Nanobody design against UPF0102 protein EDD72_12213

The target was UPF0102 protein EDD72_12213 from Bacillaceae.

Target sequence: MTIQRKILGKWGEEKAKEYLLSQGYVLIEENWRTRYGELDLIMLDQGTVVFIEVRTKSNLHYGKAIESIDQRKQHKLLLTAQAFLQSKKWWDRPIRFDMVSLDKIQGVYHIQHVKDIINY

Starting nanobody, numbered sequentially along the chain: QVQLQESGGGLVQPGGSLRLSCAASGSLLGFKILGWYRQAPGKQRELVAAIILIDVTKYADSVKGRFTISRDNAKNTVYLQMNSLKPEDTAVYYCTARRWSSTSNYWGQGTQVTVSS

Backbone model:
Amino acid sequence: MTIQRKILGKWGEEKAKEYLLSQGYVLIEENWRTRYGELDLIMLDQGTVVFIEVRTKSNLHYGKAIESIDQRKQHKLLLTAQAFLQSKKWWDRPIRFDMVSLDKIQGVYHIQHVKDIINY
Amino acid sequence: QVQLQESGGGLVQPGGSLRLSCAASGSLLGFKILGWYRQAPGKQRELVAAIILIDVTKYADSVKGRFTISRDNAKNTVYLQMNSLKPEDTAVYYCTARRWSSTSNYWGQGTQVTVSS
């Protein structure tokens, strides 16, 4: 179970990365870790630093992205992003948190990209 | 779209204290920067204190050790505790907020702080 989860998660991260590269994003880092947590993908979208959460088998609904991340998990994500921005001294750059989900539907993988999931 | 409402200003003697509050109409978690600026007559608006991201704080040199910025996410409120007030702190104090993906700020209407004997 744990090993299979790691393989599926890494596959999902590779597919999300490939998709976003094809959309013109630029890779900065992947699997960036602190004691607070891990950032799956960190990329640039035309000057905006984008922190991407990757999910597989997600039933993501637009407008519910923030509700699908509990507040303690959201807080740890923000602390981890803060540590990354401190390491680059990128305090003034616009930043965004996105979700990319990969779902298999009728034998075909579908990618959903939800922008700005921590925007109220 | 976001409204910021300051309160807590007023007249205070030198050496006194005031606590400013800024109520936001939405969640504070949506903002990269939460802060206080001030503007005295004839001067440019200047930074007083800011919270960046979660807990990185910045202060103007002139207020370090006397002022403390904080927030209460449950109440969607940002505070500025001002101690050891000096006449030089007299100004209109503005609450400001900037969303994560934005380069522009929302501003409150301001609250007057007057430090006078």

All structures and outcomes here were computed rather than measured, with each swap's effect inferred from the predicted complex.

Trial 1. Ile52Val, in CDR2, had a neutral predicted effect relative to the starting design, which remained the baseline. Ile52 had packed against the target's Trp91, whereas valine, one carbon shorter, only grazed Trp91 and Gln82. The binder's Lys32 also lost its packing on target Ile95. That hydrophobic contact was apparently expendable in this pose.

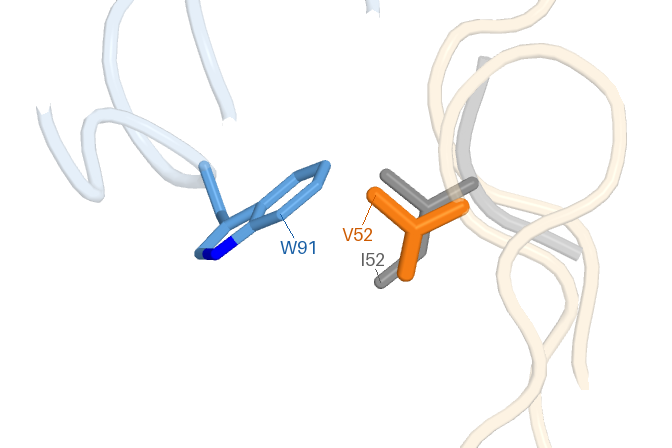
Ile52Val beside target Trp91, with the old side chain in gray, the new one in orange and target residues in blue. The close-ups each come from a single predicted structure, whose polar contacts are dashed; the discussion ignores those that don't recur across predictions.

Trial 2. For Asp55Leu, also in CDR2, the predicted effect was negative, and the swap was dropped. Asp55 had hydrogen-bonded to the target's helical Gln82 through both backbone and side chain. With leucine, the complex could not be placed reliably. Losing the polar side chain was a plausible cause, since leucine has no group to replace the carboxylate.

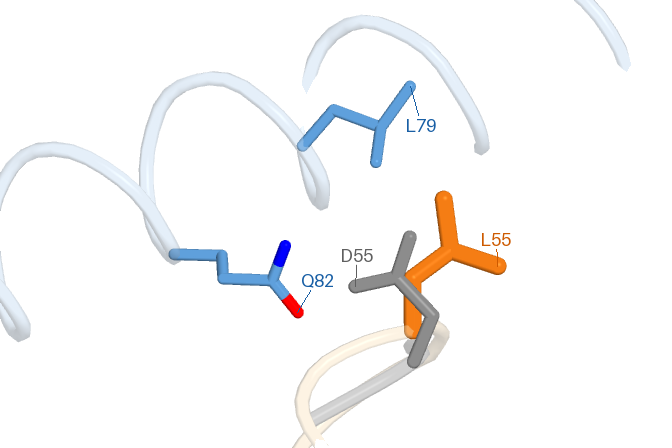
Asp55Leu with target Leu79 and Gln82.

Trial 3. Ile54Leu made no appreciable difference to the prediction and was not kept. Like isoleucine, leucine at this CDR2 position lay against the target's helical His75, Leu78 and Leu79, and its backbone hydrogen-bonded to Gln82. The binder's Leu29 picked up a contact with target Tyr120. The largely hydrophobic patch on the helix seemed to accept either branching pattern.

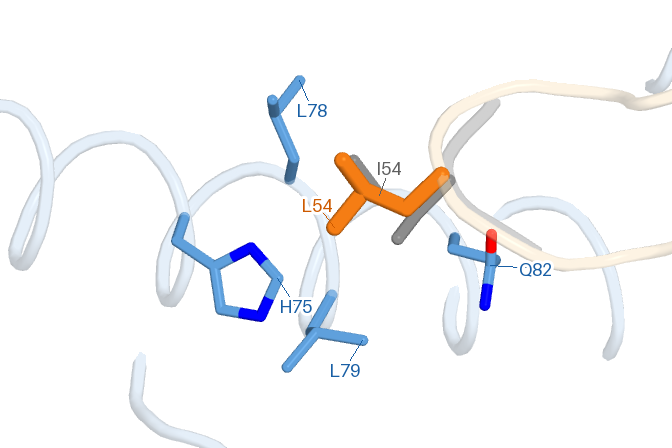
Ile54Leu with target His75, Leu78, Leu79 and Gln82.

Trial 4. The predicted effect of Arg98Lys, in CDR3, was neutral, so the baseline stood. Arg98 had only brushed the target's Asp92, and lysine found no consistent partner. The binder's Leu53 also came away from target Leu85. The swap preserved the positive charge, and in this pose arginine had little contact to lose.

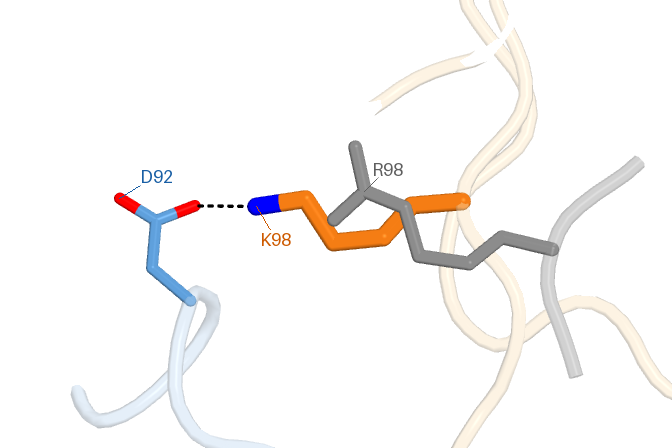
Arg98Lys near target Asp92.

Trial 5. Asp55Pro had a strongly negative predicted effect and was discarded. Where aspartate had hydrogen-bonded to target Gln82, proline left the binder without a dependable modelled position. Proline lacks a polar side chain, as leucine does, but also removes the backbone NH and restricts the loop's shape, which may explain the larger penalty.

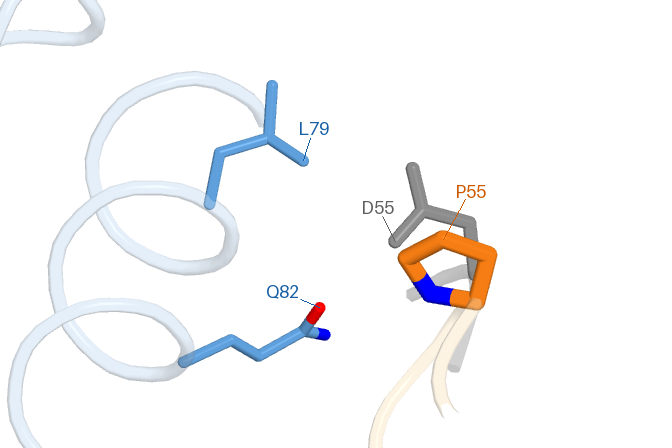
Asp55Pro with target Leu79 and Gln82.

Trial 6. With Val56Ala, in CDR2, the predicted effect was positive, and this design became the baseline. Valine had rested on the target's Gln82 and Trp91. Alanine gave up Trp91 but stayed against Gln82 and added a backbone hydrogen bond to it. The binder's Leu53 gained packing on target Ala81 and Ile95, and its Leu29 on target Tyr120. The smaller side chain may have let the loop settle closer to the helix.

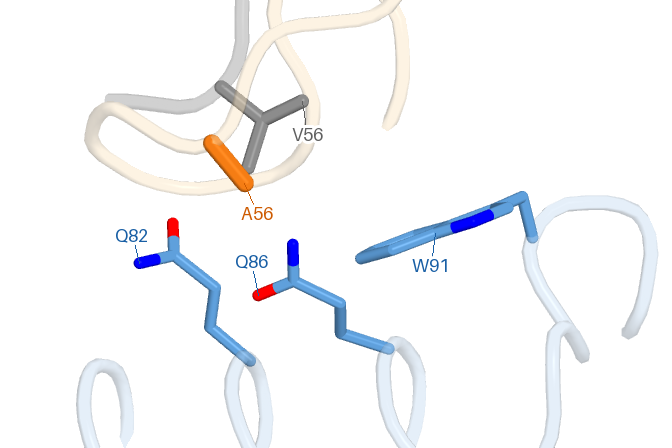
Val56Ala with target Gln82, Gln86 and Trp91.

Trial 7. Ala56Asn produced a strongly negative predicted effect, and alanine stayed. Alanine had packed on target Gln82 and hydrogen-bonded to it through the backbone, but the asparagine variant yielded no trustworthy arrangement of the complex. Together with the valine result, this suggested a tight site suited to a small nonpolar residue, where a polar amide was hard to accommodate.

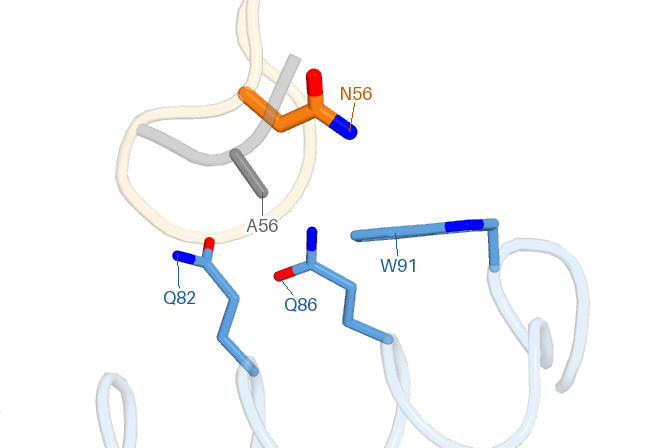
Ala56Asn with target Gln82, Gln86 and Trp91.

Trial 8. The predicted effect of Ile52Thr was strongly positive, and the swap joined Ala56 in the baseline. Isoleucine had packed on target Trp91 alone, while threonine packed on both Trp91 and Gln82. Neighboring contacts shifted: the binder's Lys32 moved from target Ile95 to Leu85, its Ile33 reached Trp91, and its Leu53 traded Ala81 and Ile95 for Leu78.

Valine is about the size of threonine and had been neutral, so shrinking the residue was probably not the whole explanation. The hydroxyl may have suited the polar surroundings of Gln82, although no hydrogen bond from it to the target was seen. Valine had also been tried before Ala56 was present, which made the comparison imperfect.

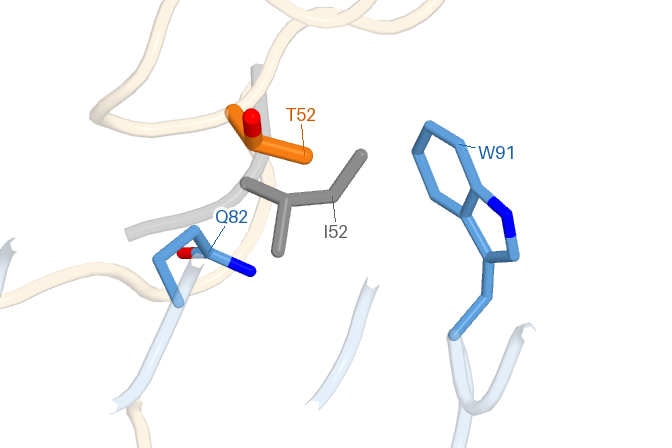
Ile52Thr with target Gln82 and Trp91.

Trial 9. Lys32Gln, in CDR1, was rejected after a strongly negative predicted effect. Lysine had packed on the target's Leu85 and hydrogen-bonded to the backbone of loop residues Trp91 and Arg93. Glutamine made only glancing contact with these residues and Gln82, and the binder's Trp100 lost its backbone hydrogen bond to target Ile95. Lysine's long chain and charged tip are well suited to reaching backbone carbonyls, and the shorter, neutral amide apparently could not stand in.

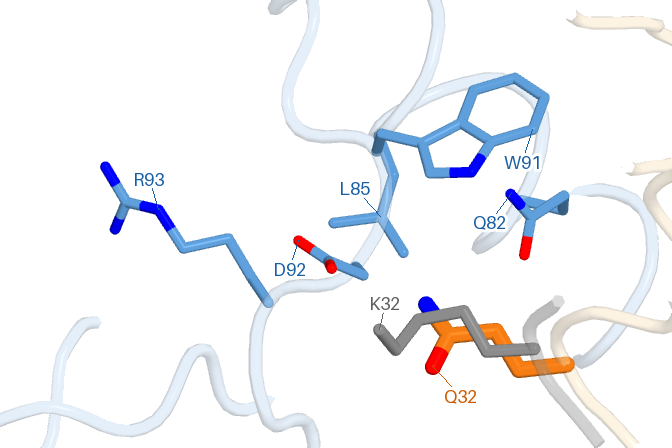
Lys32Gln with target Gln82, Leu85, Trp91, Asp92 and Arg93.

Trial 10. For Ser101Thr, in CDR3, the predicted effect was neutral, and serine was retained. In this baseline Ser101 only skimmed the target's Pro94 and Ile95, and threonine did the same. The added methyl group appeared to find neither a useful surface nor an obstacle.

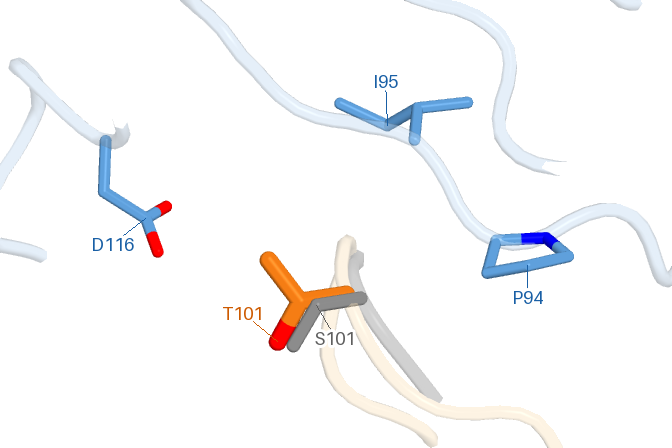
Ser101Thr with target Pro94, Ile95 and Asp116.

Trial 11. Ser101Glu had a positive predicted effect and was carried forward with Thr52 and Ala56. Glutamate, like serine, made only faint contact with target Pro94 and Ile95, so its own contacts did not explain the gain. Next door, the binder's Trp100 added packing on target Leu85 and Phe97. Meanwhile the binder's Lys32 lost its Leu85 contact and its hydrogen bond to the Trp91 backbone, and its Lys58 came off Trp91. Better seating of Trp100 may have outweighed those losses.

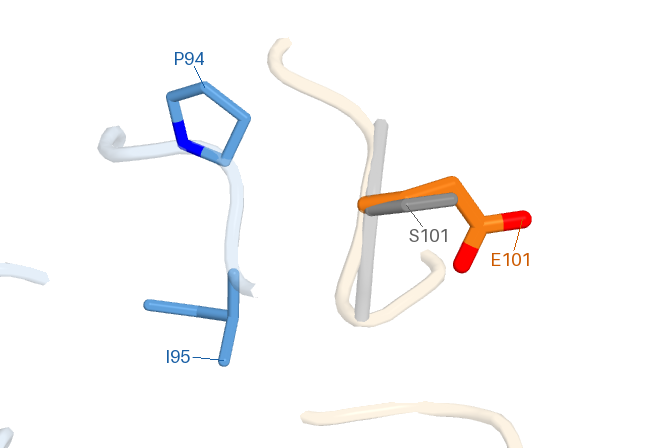
Ser101Glu with target Pro94 and Ile95.

Trial 12. Arg98Tyr gave a negative predicted effect, leaving the baseline unchanged. By this stage Arg98 formed a salt bridge with the target's Asp92, whereas uncharged tyrosine held no lasting contact with the target. Loss of the charge pair was the likely cost. The earlier, neutral lysine swap had kept the charge and had been made before this bridge formed.

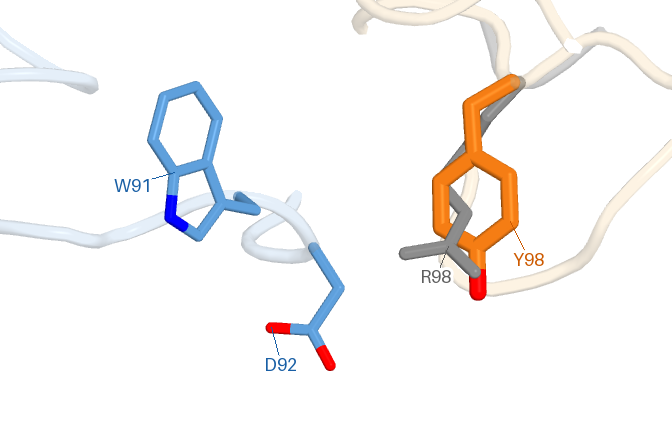
Arg98Tyr with target Trp91 and Asp92.

Trial 13. The predicted effect of Ser102Arg, in CDR3, was neutral, and it was not adopted. Serine and arginine alike sat at the fringe of the target's Arg93 and Pro94. Tolerance of so large a change in size and charge suggested that this side chain lay mostly outside the interface.

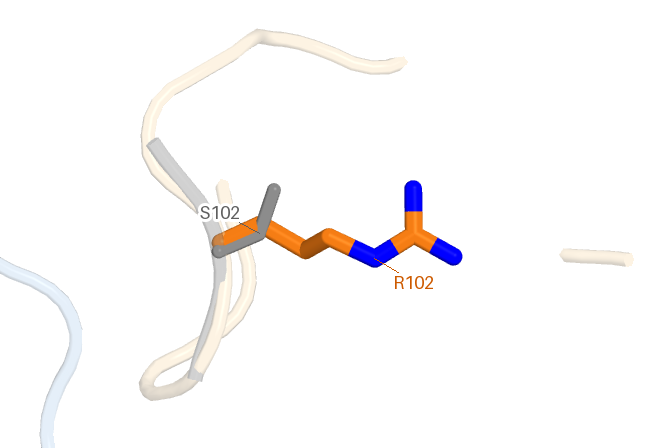
Ser102Arg, with no target residue close enough to be drawn.

Trial 14. Thr52Ile, which restored the starting residue, had a strongly negative predicted effect, so threonine remained. Isoleucine kept the packing on target Trp91 but lost that on Gln82. The binder's Ile33 left Trp91, and its Leu53 exchanged target Leu78 and Leu79 for Ala81. The binder's Lys32 regained contact with target Ile95 and a hydrogen bond to the Trp91 backbone, but these did not compensate. The result mirrored trial 8 and supported the idea that threonine helped position its neighbors.

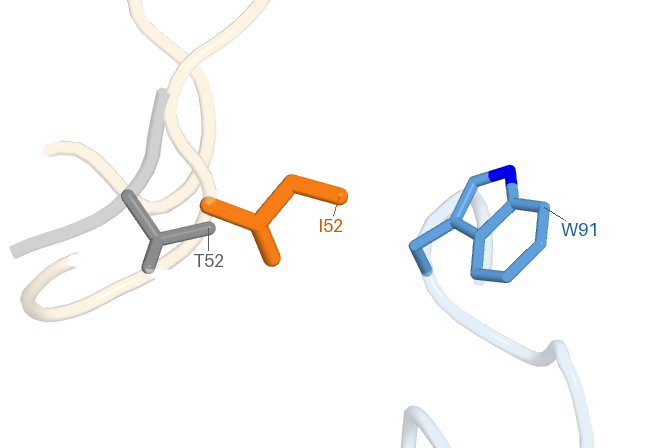
Thr52Ile beside target Trp91, with the old binder laid onto the new pose.

Trial 15. For Trp100Phe, in CDR3, the predicted effect was strongly negative, and tryptophan was kept. Its indole had packed against the target's helical Leu78, Ala81, Gln82 and Leu85, strand residues Ile95 and Phe97, and Tyr120. Phenylalanine preserved the backbone hydrogen bond to Ile95 but no longer packed on Ala81, Leu85 or Phe97. New contacts from the binder's Lys32 to target Leu85 and Trp91, and from its Ile54 to target Gln86, did not make up the difference. The smaller ring seemed unable to fill the space between helix and strand.

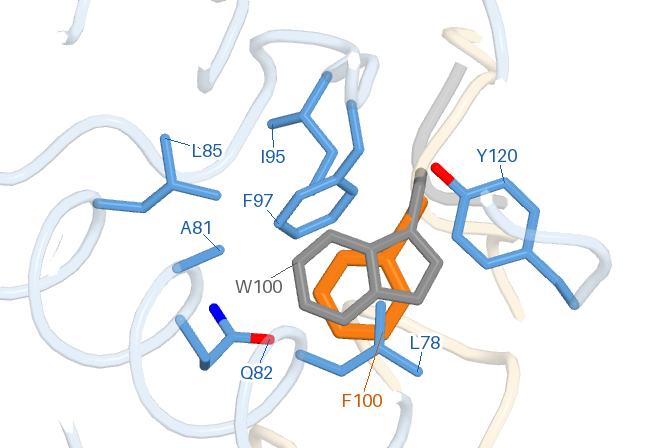
Trp100Phe with target Leu78, Ala81, Gln82, Leu85, Ile95, Phe97 and Tyr120.

Trial 16. Glu101Leu had a negative predicted effect and was set aside. Glutamate had been in only marginal contact with target Pro94 and Ile95, while leucine formed a backbone-to-backbone hydrogen bond with Ile95. The binder's Lys32 and Lys58 also gained packing on target Ile95 and Trp91, respectively, but its Trp100 lost Leu85. Added contacts thus did not ensure a better prediction. As in trial 11, the outcome tracked the packing of Trp100 on Leu85, though a causal link remained an inference.

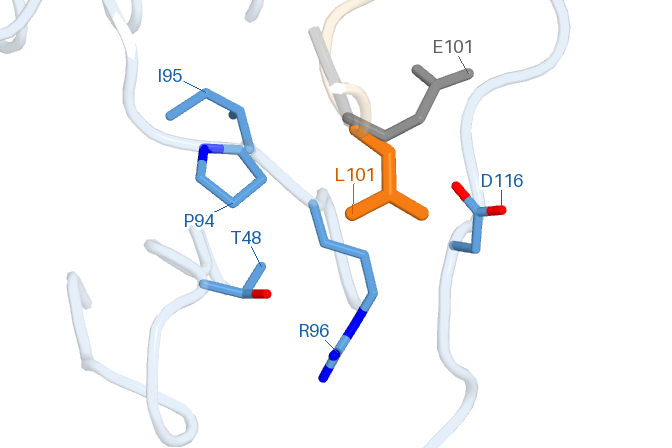
Glu101Leu with target Thr48, Pro94, Ile95, Arg96 and Asp116.

Trial 17. The predicted effect of Thr103His, in CDR3, was negative, and the baseline kept threonine. Both residues packed on the target's Pro94, but with histidine the binder's Lys32 lost its hydrogen bond to the backbone of target Arg93. The bulkier ring may have shifted the binder against this loop enough to disturb that bond.

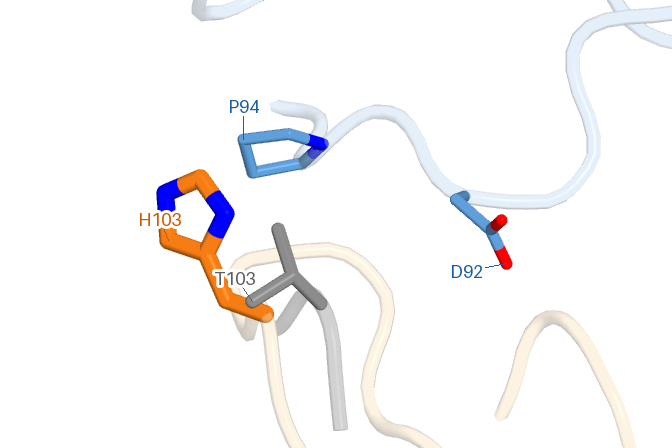
Thr103His with target Asp92 and Pro94.

Trial 18. Ser27Asn, in CDR1, was neutral in its predicted effect and was not retained. Serine had lightly touched the target's terminal Tyr120, and the larger asparagine packed against it. Closer contact at this edge of the site apparently added little.

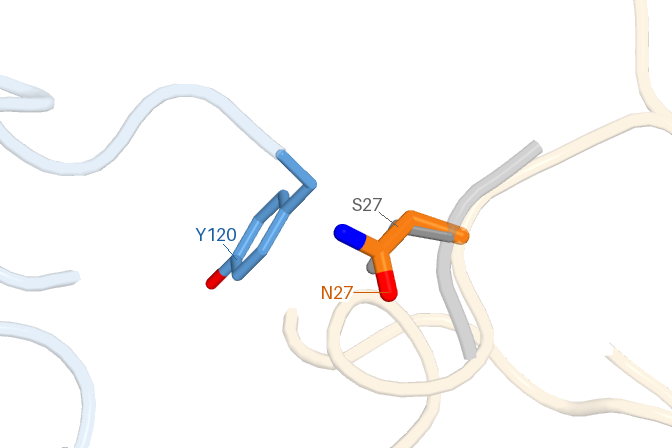
Ser27Asn beside target Tyr120.

The best design was the baseline established in trial 11, carrying Ile52Thr + Val56Ala + Ser101Glu. Its predicted improvement over the start was large, and its interface was modelled with confidence.

Final sequence: QVQLQESGGGLVQPGGSLRLSCAASGSLLGFKILGWYRQAPGKQRELVAAITLIDATKYADSVKGRFTISRDNAKNTVYLQMNSLKPEDTAVYYCTARRWESTSNYWGQGTQVTVSS

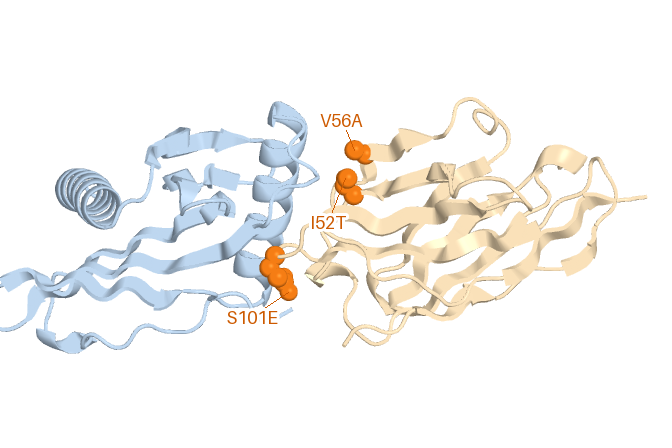
The whole final complex, with the target in pale blue, the binder in pale orange and side chains that differ from the start as orange spheres.

Against this target, the predictions favored a large aromatic residue between the helix and the strand. Binder Trp100 filled that role, spanning target Leu78 to Phe97 and pairing its backbone with Ile95. They also favored positive side chains facing the adjacent target loop, with binder Lys32 bonding to the Arg93 backbone and binder Arg98 pairing with Asp92. Binder Thr103 rested on target Pro94, and binder Ile33 on target Trp91.

Around target Gln82, the predictions preferred compact CDR2 residues, threonine at 52 and alanine at 56, while the binder's hydrophobic Leu53 and Ile54 covered the helix near Leu79. Aspartate was preferred at binder position 55, although that was tested only in the starting pose and it was not among the final design's main contacts. Glutamate did best at 101, apparently indirectly, and positions 27 and 102 tolerated the swaps tried.

The predictions argued against a smaller ring at binder position 100, removing the charge at 32 or 98, and leucine or proline at 55. They also disfavored isoleucine at 52, asparagine at 56, leucine at 101 and histidine at 103.